# Side-chain swaps in a minibinder against FliW

A loop phenylalanine, with glutamates and a tryptophan nearby, marks this site on the target, the flagellar assembly factor FliW from Verrucomicrobiota. The binder is a helical miniprotein of 63 residues. All structures and outcomes here are computed predictions, untested by experiment.

Target sequence: MKTAELNELTPLTIKTENVIHLPGGLLGFERIKKYILLSTPEEAPFLWLQMLDDPNLAFLVVSPCAVAADYQPEISDEDTDYLGLQSPKDALVFNIVTLHPDGHATVNLKGPIVLNRFTLIGKQLVPKNVADYSLSYPLPAAN

Starting binder: SPKSYEIALALVMVRQSKRGGMSREELIKILKSFSEEALEYLREQLKDSDPELVEIVEYVMSQ

Here is the predicted structure of the unmutated complex.
């Protein structure tokens, strides 16, 4: 199975030596622990979180600051300790995007993926203030 | 910018459709939701790499 299927439109390389480790996996895909993050300038603010060993499994993700400026997930002390976060600047936050067949997109603000930017160990977690956020927050539609 | 975002959304939807094996009719429906500017960008971006998809983009632009 070729990793090239994501590359057929405009193959672009991010630093592939930076493997992201999700020891708990993602909801519904808990057995898959190793990912790479792929981006192109033309697809900003979107990124692909692709399974390291199988390019056919990829989740579309977005940095929430680009799409939900007021999003401030409160990370529990347990999750902070697990991830080794010493300050908010140590964390990268990504949210999974769902593309719907009618051309609209939503983002899961209840289950952010939080990554320690130095260790590249991350977790899909439930923030303490999860009640404030939507599982299906709408992104702007294409016209 | 809003146009930059629309173009990015169009590109990721196209990439997702190739992965999922979307029908011509489904792809036409999605492409009709985009502005002429976004469709022109797709056509230029894809013209050497995916001529079959460019044909579909051009069909939508002609409607």
């Amino acid at each position: 199975m070729k990793t090239a299927e994501l590359n057929e439109l405009t193959p672009l390389t991010i630093k592939t030596e930076n493997v992201i480790h999700l020891p708990g996996g993602l909801l519904g895909f808990e057995r898959i622990k190793k990912y790479i993050l792929l981006s192109t300038p033309e697809e900003a603010p979107f990124l692909w979180l692709q399974m390291l060993d199988d390019p056919n499994l990829a989740f579309l993700v977005v940095s929430p600051c680009a799409v939900a400026a007021d999003y401030q997930p409160e990370i529990s002390d347990e999750d902070t300790d697990y991830l080794g976060l010493q300050s908010p600047k140590d964390a990268l936050v990504f949210n999974i995007v769902t593309l719907h067949p009618d051309g609209h997109a939503t983002v899961n603000l209840k289950g952010p993926i939080v990554l320690n930017r130095f260790t590249l160990i991350g977790k899909q977690l439930v923030p303490k203030n999860v009640a404030d956020y939507s599982l299906s927050y709408p992104l702007p539609a294409a016209n | 910018s809003p146009k930059s975002y629309e173009i990015a959304l169009a590109l990721v939807m196209v990439r997702q459709s190739k992965r999922g094996g979307m029908s011509r009719e489904e792809l036409i429906k999605i492409l009709k939701s985009f502005s002429e500017e976004a469709l022109e960008y797709l056509r230029e971006q894809l013209k050497d790499s995916d001529p079959e998809l460019v044909e579909i983009v051009e069909y939508v632009m002609s409607q």

Each candidate is made from the running best and compared with it. Swaps are always in the binder, and they carry forward only where stated.

## Asparagine in place of Glu6

Glu6, on the binder's first helix, rests against target Ala142. Is asparagine here likely to harm binding?

Yes, it is predicted to be harmful. The binder can no longer be placed reliably on the target. Asparagine may be too short to reach the target's C-terminal tail.

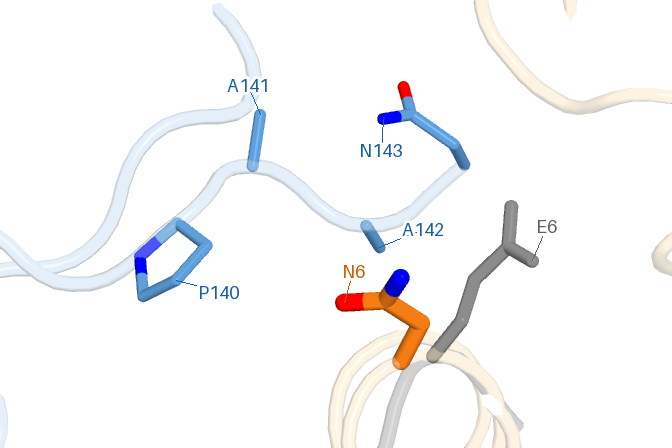
Asparagine (orange) in place of Glu6 (gray), with target Pro140 to Asn143 in blue. Each close-up shows one of several predicted models, with close polar atoms joined by dashes; the text goes by what most predictions agree on, which may be fewer bonds.

## Leucine in place of Val12

Val12, in the first helix, touches target Glu43, Phe46, Trp48 and Leu60. What happens to binding with leucine?

Predicted binding is roughly unchanged. Leucine keeps the same partners, while the binder shifts, gaining contacts at Tyr5 and Leu9 and losing Arg15's with target Trp48. This largely hydrophobic patch seems to tolerate the extra carbon.

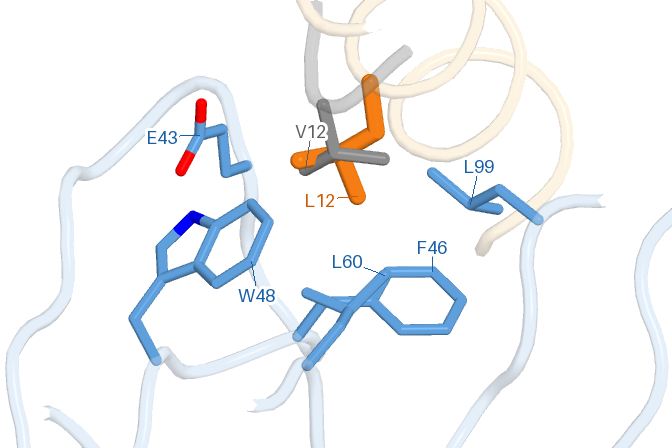
Leucine in place of Val12, with target Glu43, Phe46, Trp48 and Leu60.

## Tryptophan in place of Tyr5, leucine in place of Lys18

In the first helix, Tyr5 touches target Pro45, Phe46 and Pro140 and hydrogen bonds to the Pro140 backbone, while Lys18 has no lasting partner. Does binding go down after both swaps?

No, it is expected to stay level. Tryptophan loses the hydrogen bond but adds target Val67 and Leu139, perhaps an even trade. Leu18 makes no steady contact either.

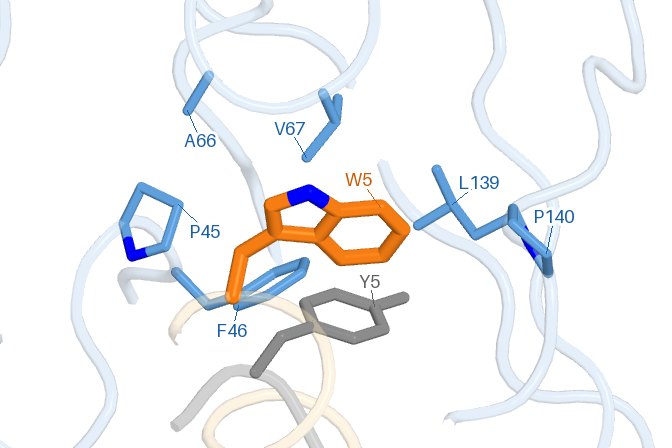
Tryptophan in place of Tyr5, with target Pro45, Phe46, Val67, Leu139 and Pro140.

## Isoleucine in place of Val12

Val12 still lies against target Glu43, Phe46, Trp48 and Leu60. Does isoleucine strengthen, weaken or preserve binding?

It strengthens it, by this prediction, and the candidate becomes the running best. Ile12 gives up Trp48, and the binder shifts so that Tyr5 reaches target Val67 and Leu139. Since leucine brings no gain, shape probably matters: isoleucine adds a carbon while keeping valine's branch next to the backbone.

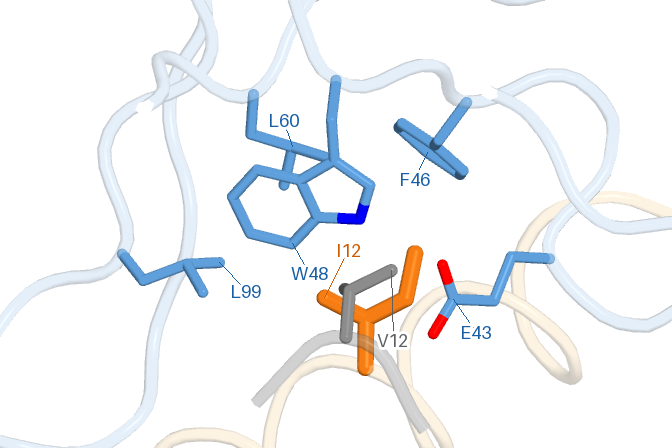
Isoleucine in place of Val12, with target Glu43, Phe46, Trp48 and Leu60.

## Lysine in place of Phe34

Phe34, in a binder loop, has no regular contact with the target in the running best. Is binding diminished with lysine there?

No, modelled binding is about the same. Lysine finds no steady partner either, which may be why so different a side chain matters so little.

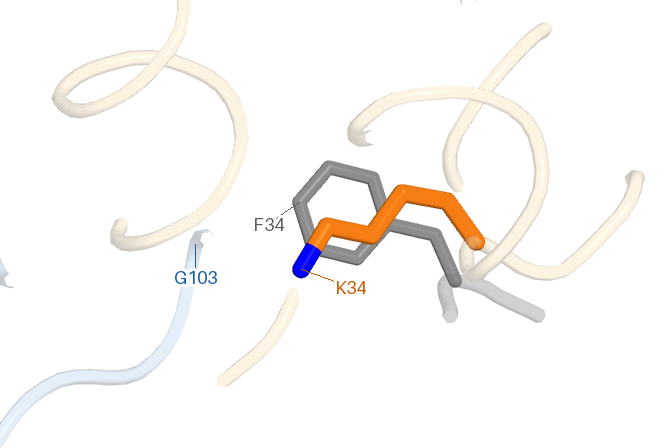
Lysine in place of Phe34, with target Gly103.

## Glutamine in place of Glu6

Glu6 now leans on target Pro140. Is glutamine likely to be harmful?

No, it is predicted to be highly beneficial, and it joins the running best. Gln6 lies against target Ala141 and Ala142, while binder Pro2 reaches target Glu42 and binder Ser35 reaches target Asn143. Losing a negative charge may help against this acidic target. Asparagine is also neutral yet fares worse, so length appears to count too.

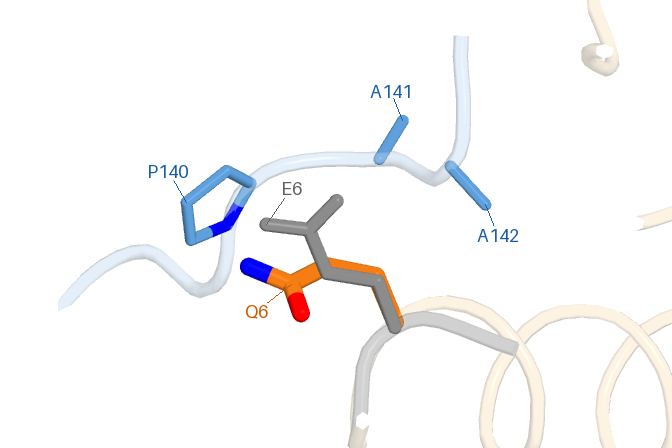
Glutamine in place of Glu6, with target Pro140, Ala141 and Ala142.

## Threonine in place of Leu9

Leu9, in the first helix, sits among target Phe46, Ala105 and Leu139. What does threonine do to binding?

Predicted binding gets much weaker. Thr9 holds on to Phe46 alone. Shorter and more polar, it probably leaves a hydrophobic hollow partly empty.

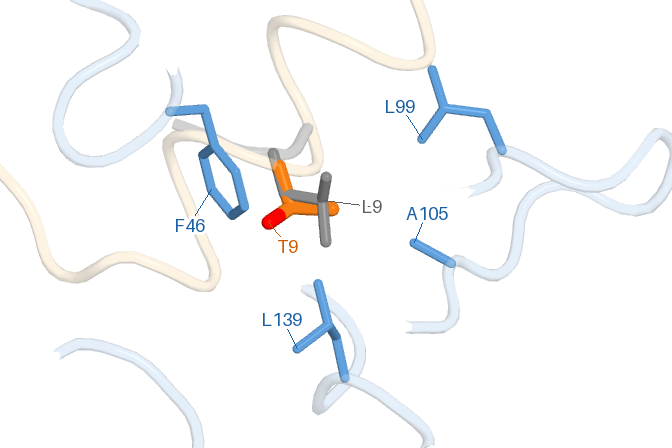
Threonine in place of Leu9, with target Phe46, Leu99, Ala105 and Leu139.

## Tryptophan in place of Tyr5

Tyr5 now spans target Pro45, Phe46, Val67, Leu139 and Pro140. Does binding drop with tryptophan as the only swap?

No, it stays level in the prediction. Tryptophan covers the same residues, suggesting that either aromatic side chain suits this nonpolar surface.

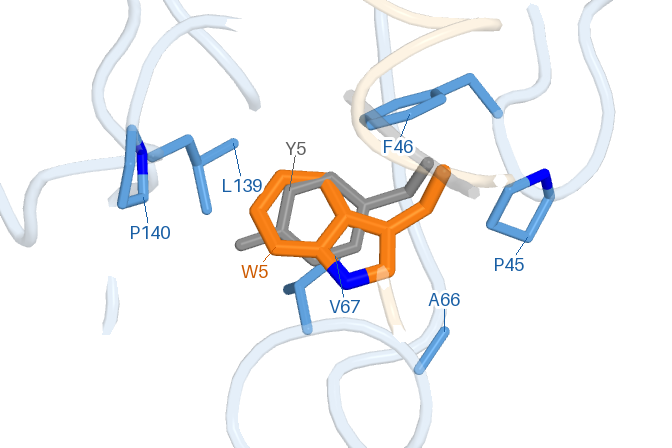
Tryptophan in place of Tyr5, with target Pro45, Phe46, Val67, Leu139 and Pro140.

## Tyrosine in place of Ala8

Ala8, in the first helix, lies against target Glu43 and Phe46. Would tyrosine strengthen, weaken or preserve binding?

It weakens it greatly, by this prediction, and no dependable bound arrangement emerges. The helix probably passes too close to the target here to admit a ring.

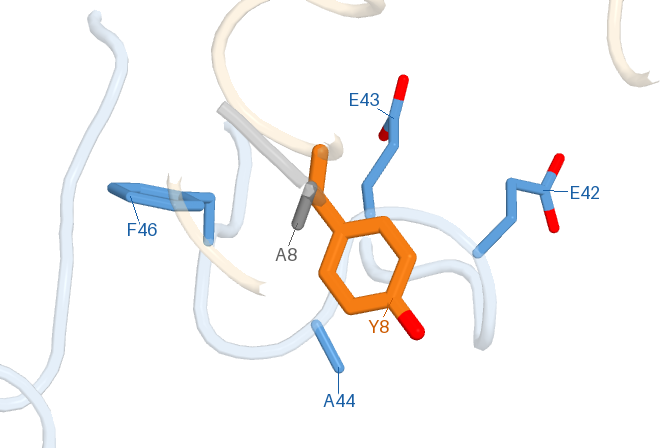
Tyrosine in place of Ala8, with target Glu42, Glu43, Ala44 and Phe46.

## Glutamine in place of Ser35

Binder loop residue Ser35 touches target Asn143 and shares a backbone-to-backbone hydrogen bond with target Ala142. Is binding diminished in the glutamine candidate?

No, computed binding is much as before. Gln35 still touches Asn143 and bonds to that residue's backbone instead, so one polar link seems to replace another.

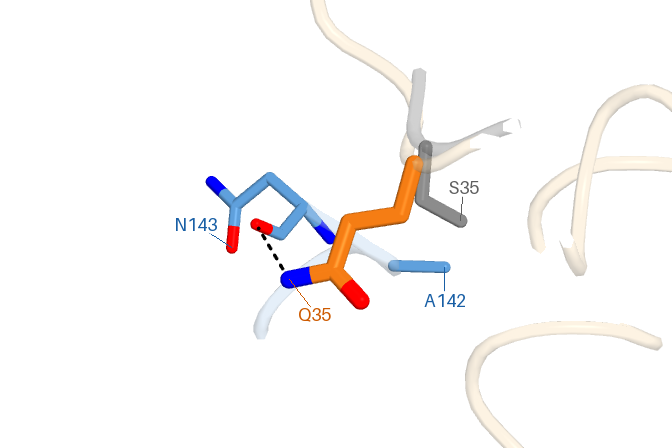
Glutamine in place of Ser35, with target Ala142 and Asn143.

## Leucine in place of Tyr5

Tyr5 covers target Pro45, Phe46, Val67, Leu139 and Pro140. Is leucine likely to hurt binding?

Yes, the predicted harm is large. Leu5 keeps the other partners but misses Leu139, and binder Gln16 loses target Leu99. Since tryptophan is tolerated, this surface seems to need the breadth of an aromatic ring as well as hydrophobicity.

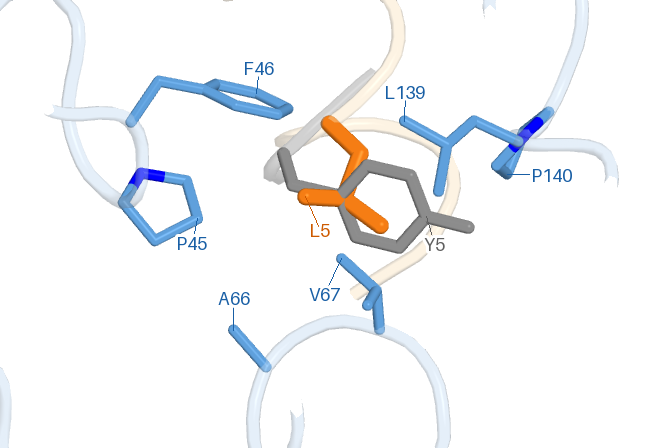
Leucine in place of Tyr5, with target Pro45, Phe46, Val67, Leu139 and Pro140.

## Leucine in place of Tyr5 and Phe34, tyrosine in place of Leu11

Tyr5 covers the same nonpolar surface, Leu11 on the first helix touches target Glu42, and Phe34 just grazes target Ala142. What happens when all three change?

Modelled binding gets much weaker. Leu5 again misses target Leu139, Tyr11 adds target Glu43, and Leu34 has no steady partner. Binder Arg15 also loses its salt bridge to target Glu42. Leu5 alone causes a large loss, so the other swaps cannot be judged.

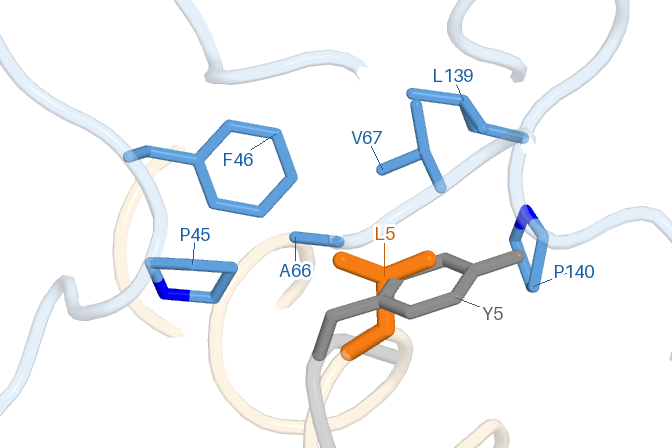
Leucine in place of Tyr5, with target Pro45, Phe46, Val67, Leu139 and Pro140.

## Tyrosine in place of Leu9

Leu9 contacts target Phe46, Ala105 and Leu139. Does binding go down with tyrosine there?

Yes, it is predicted to fall steeply, and the binder's placement becomes uncertain. The hollow that threonine seems to underfill may be unable to take a rigid ring with a polar tip.

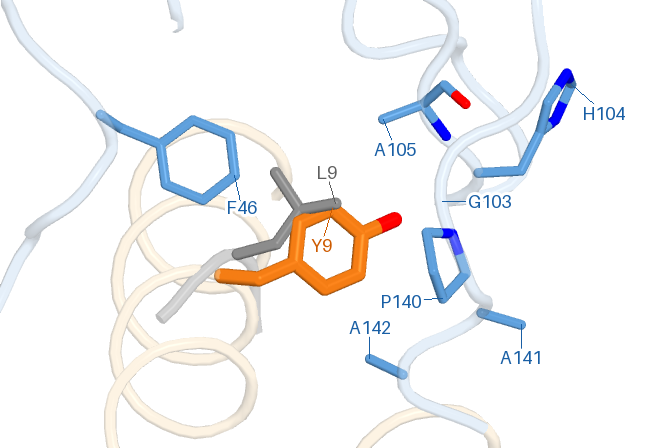
Tyrosine in place of Leu9, with target Phe46, Gly103 to Ala105 and Pro140 to Ala142.

## Arginine in place of Ser4, isoleucine in place of Met13

In the first helix, Ser4 has no consistent target partner, while Met13 touches target Gly103 and His104. Does this pair of swaps strengthen, weaken or preserve binding?

It strengthens it, as computed, and both enter the running best. Arg4 makes no steady contact and Ile13 touches only Gly103, while binder Gln6 gains a hydrogen bond to the backbone of target Pro140. Positive charge may suit the acidic target, or isoleucine may seat the helix better, but neither swap is tested alone.

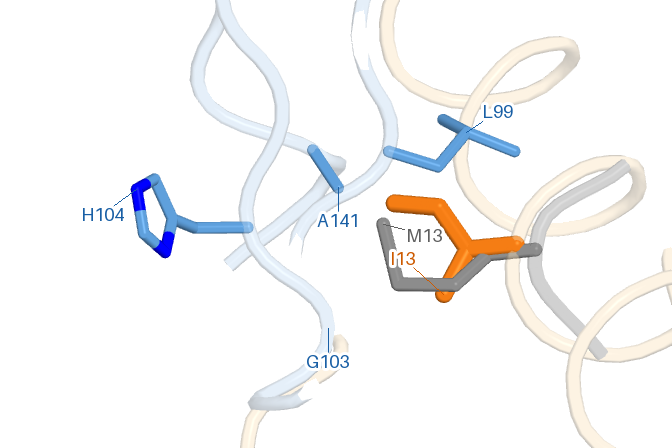
Isoleucine in place of Met13, with target Leu99, Gly103, His104 and Ala141.

## Valine in place of Leu9, isoleucine in place of Leu11, asparagine in place of Gln16

Along the first helix, Leu9 meets target Phe46, Ala105 and Leu139, Leu11 meets target Glu42, and Gln16 meets target Trp48 and Leu99. Is binding diminished in this candidate?

Yes, predicted binding is greatly diminished. Val9 keeps only Phe46, Asn16 keeps only Leu99, and Ile11 still touches Glu42. Lost reach is a plausible cause, echoing threonine at position 9, though no single swap can be blamed.

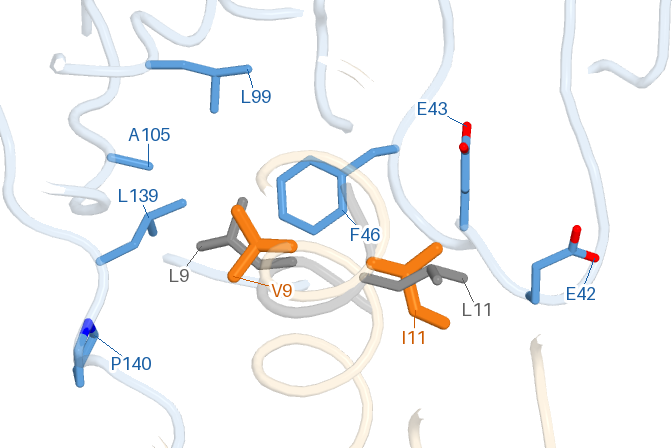
Valine in place of Leu9 and isoleucine in place of Leu11, with target Glu42, Phe46, Ala105 and Leu139.

## Phenylalanine in place of Ala8

Ala8 now rests on target Glu43 alone. Is phenylalanine likely to harm binding?

Yes, severe harm is predicted, with no trustworthy placement of the binder. Rings with and without a hydroxyl both fare badly, which points to bulk as the problem.

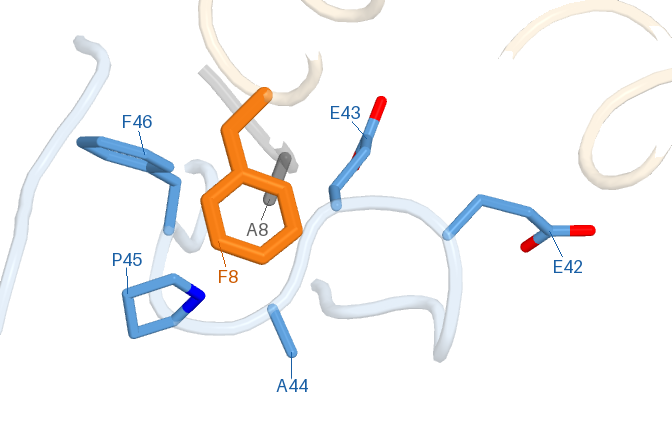
Phenylalanine in place of Ala8, with target Glu42 to Phe46.

## Aspartate in place of Tyr41

Tyr41, on the binder's third helix, lies against target Glu42 and hydrogen bonds to its backbone. What becomes of binding with aspartate?

It is expected to get weaker. Asp41 has no lasting contact, and binder Gln45 also loses Glu42. Aspartate is probably too short to reach, and its charge may repel the glutamate.

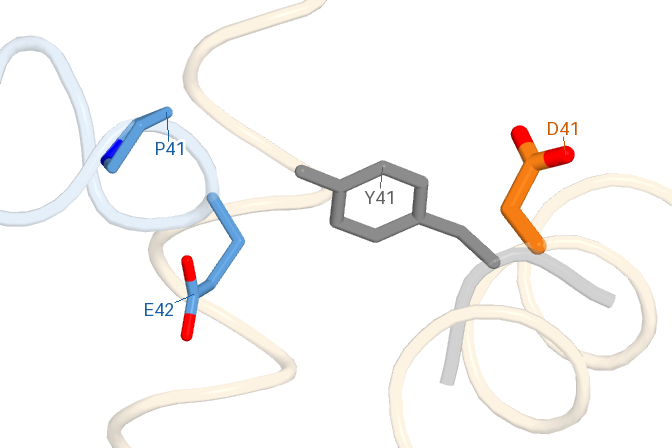
Aspartate in place of Tyr41, with target Pro41 and Glu42.

## Tryptophan in place of Tyr5, lysine in place of Phe34, alanine in place of Ser35

Tyr5 touches target Pro45, Phe46, Val67 and Leu139. Phe34 now rests on target Ala141, and Ser35 shares a backbone hydrogen bond with target Ala142. Does binding go down after these swaps?

No, predicted binding goes up, and all three carry forward. Trp5 and Ala35 preserve the earlier contacts, while Lys34 hydrogen bonds to target Asn143 and the Ala141 backbone. A firmer hold on the tail may explain the gain. However, Trp5 and Lys34 are each neutral in earlier candidates and Ala35 is never tried alone, so the credit goes to the combination.

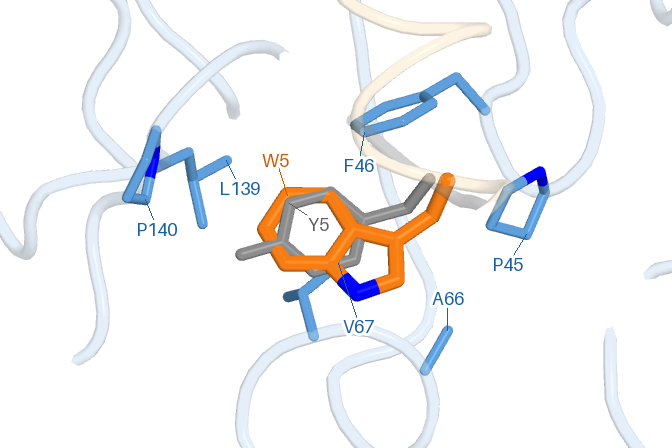
Tryptophan in place of Tyr5, with target Pro45, Phe46, Val67, Leu139 and Pro140.

## Lysine in place of Ile12, leucine in place of Ile30

Ile12 sits against target Glu43, Phe46 and Leu60, and Ile30, on the second helix, touches target Gly103. Do these swaps strengthen, weaken or preserve binding?

They weaken it greatly, by this prediction, leaving the binder's position unresolved. Burying a charge beside Phe46 and Leu60 is the likely cost, though Leu30 may contribute.

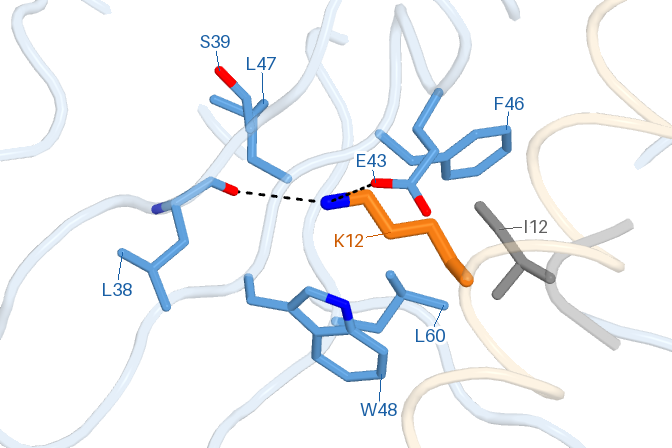
Lysine in place of Ile12, with target Glu43, Phe46, Trp48 and Leu60.

## What FliW wants from a binder

The best design overall carries Arg4, Trp5, Gln6, Ile12, Ile13, Lys34 and Ala35. It is predicted to bind far better than the start, and its interface is modelled with confidence.

Final binder: SPKRWQIALALIIVRQSKRGGMSREELIKILKSKAEEALEYLREQLKDSDPELVEIVEYVMSQ

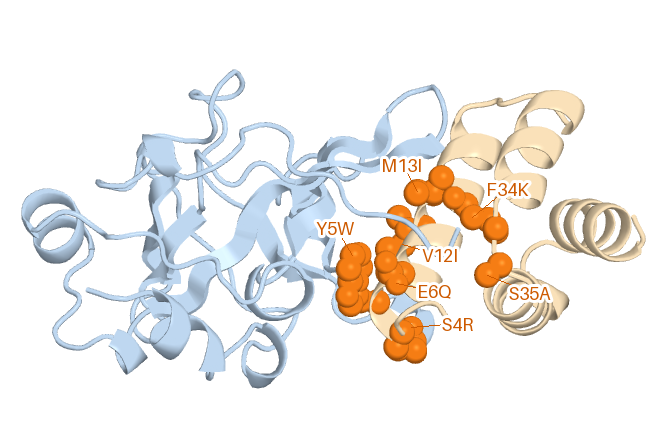
The whole final complex, with the target pale blue, the binder pale orange and the side chains that differ from the start as orange spheres.

The predictions favor a first helix fitted closely around target Phe46, with tyrosine or tryptophan at binder position 5, a small alanine at 8, leucine at 9 and isoleucine at 12.

Around that core, they favor polar partners. Glutamine at 6 holds the target's tail, joined by the loop carrying Lys34 and Ala35. In the final model, binder Arg15 forms salt bridges with target Glu42 and Glu43, Tyr41 bonds to the Glu42 backbone, and Gln16 reaches target Trp48 and Leu99. Arg4 and Ile13 are supported only as a pair.

The predictions argue against rings at 8, threonine or tyrosine at 9, leucine at 5, asparagine at 6 and aspartate at 41. Lysine at 12, valine at 9 and asparagine at 16 are also suspect, though each appears only alongside other swaps.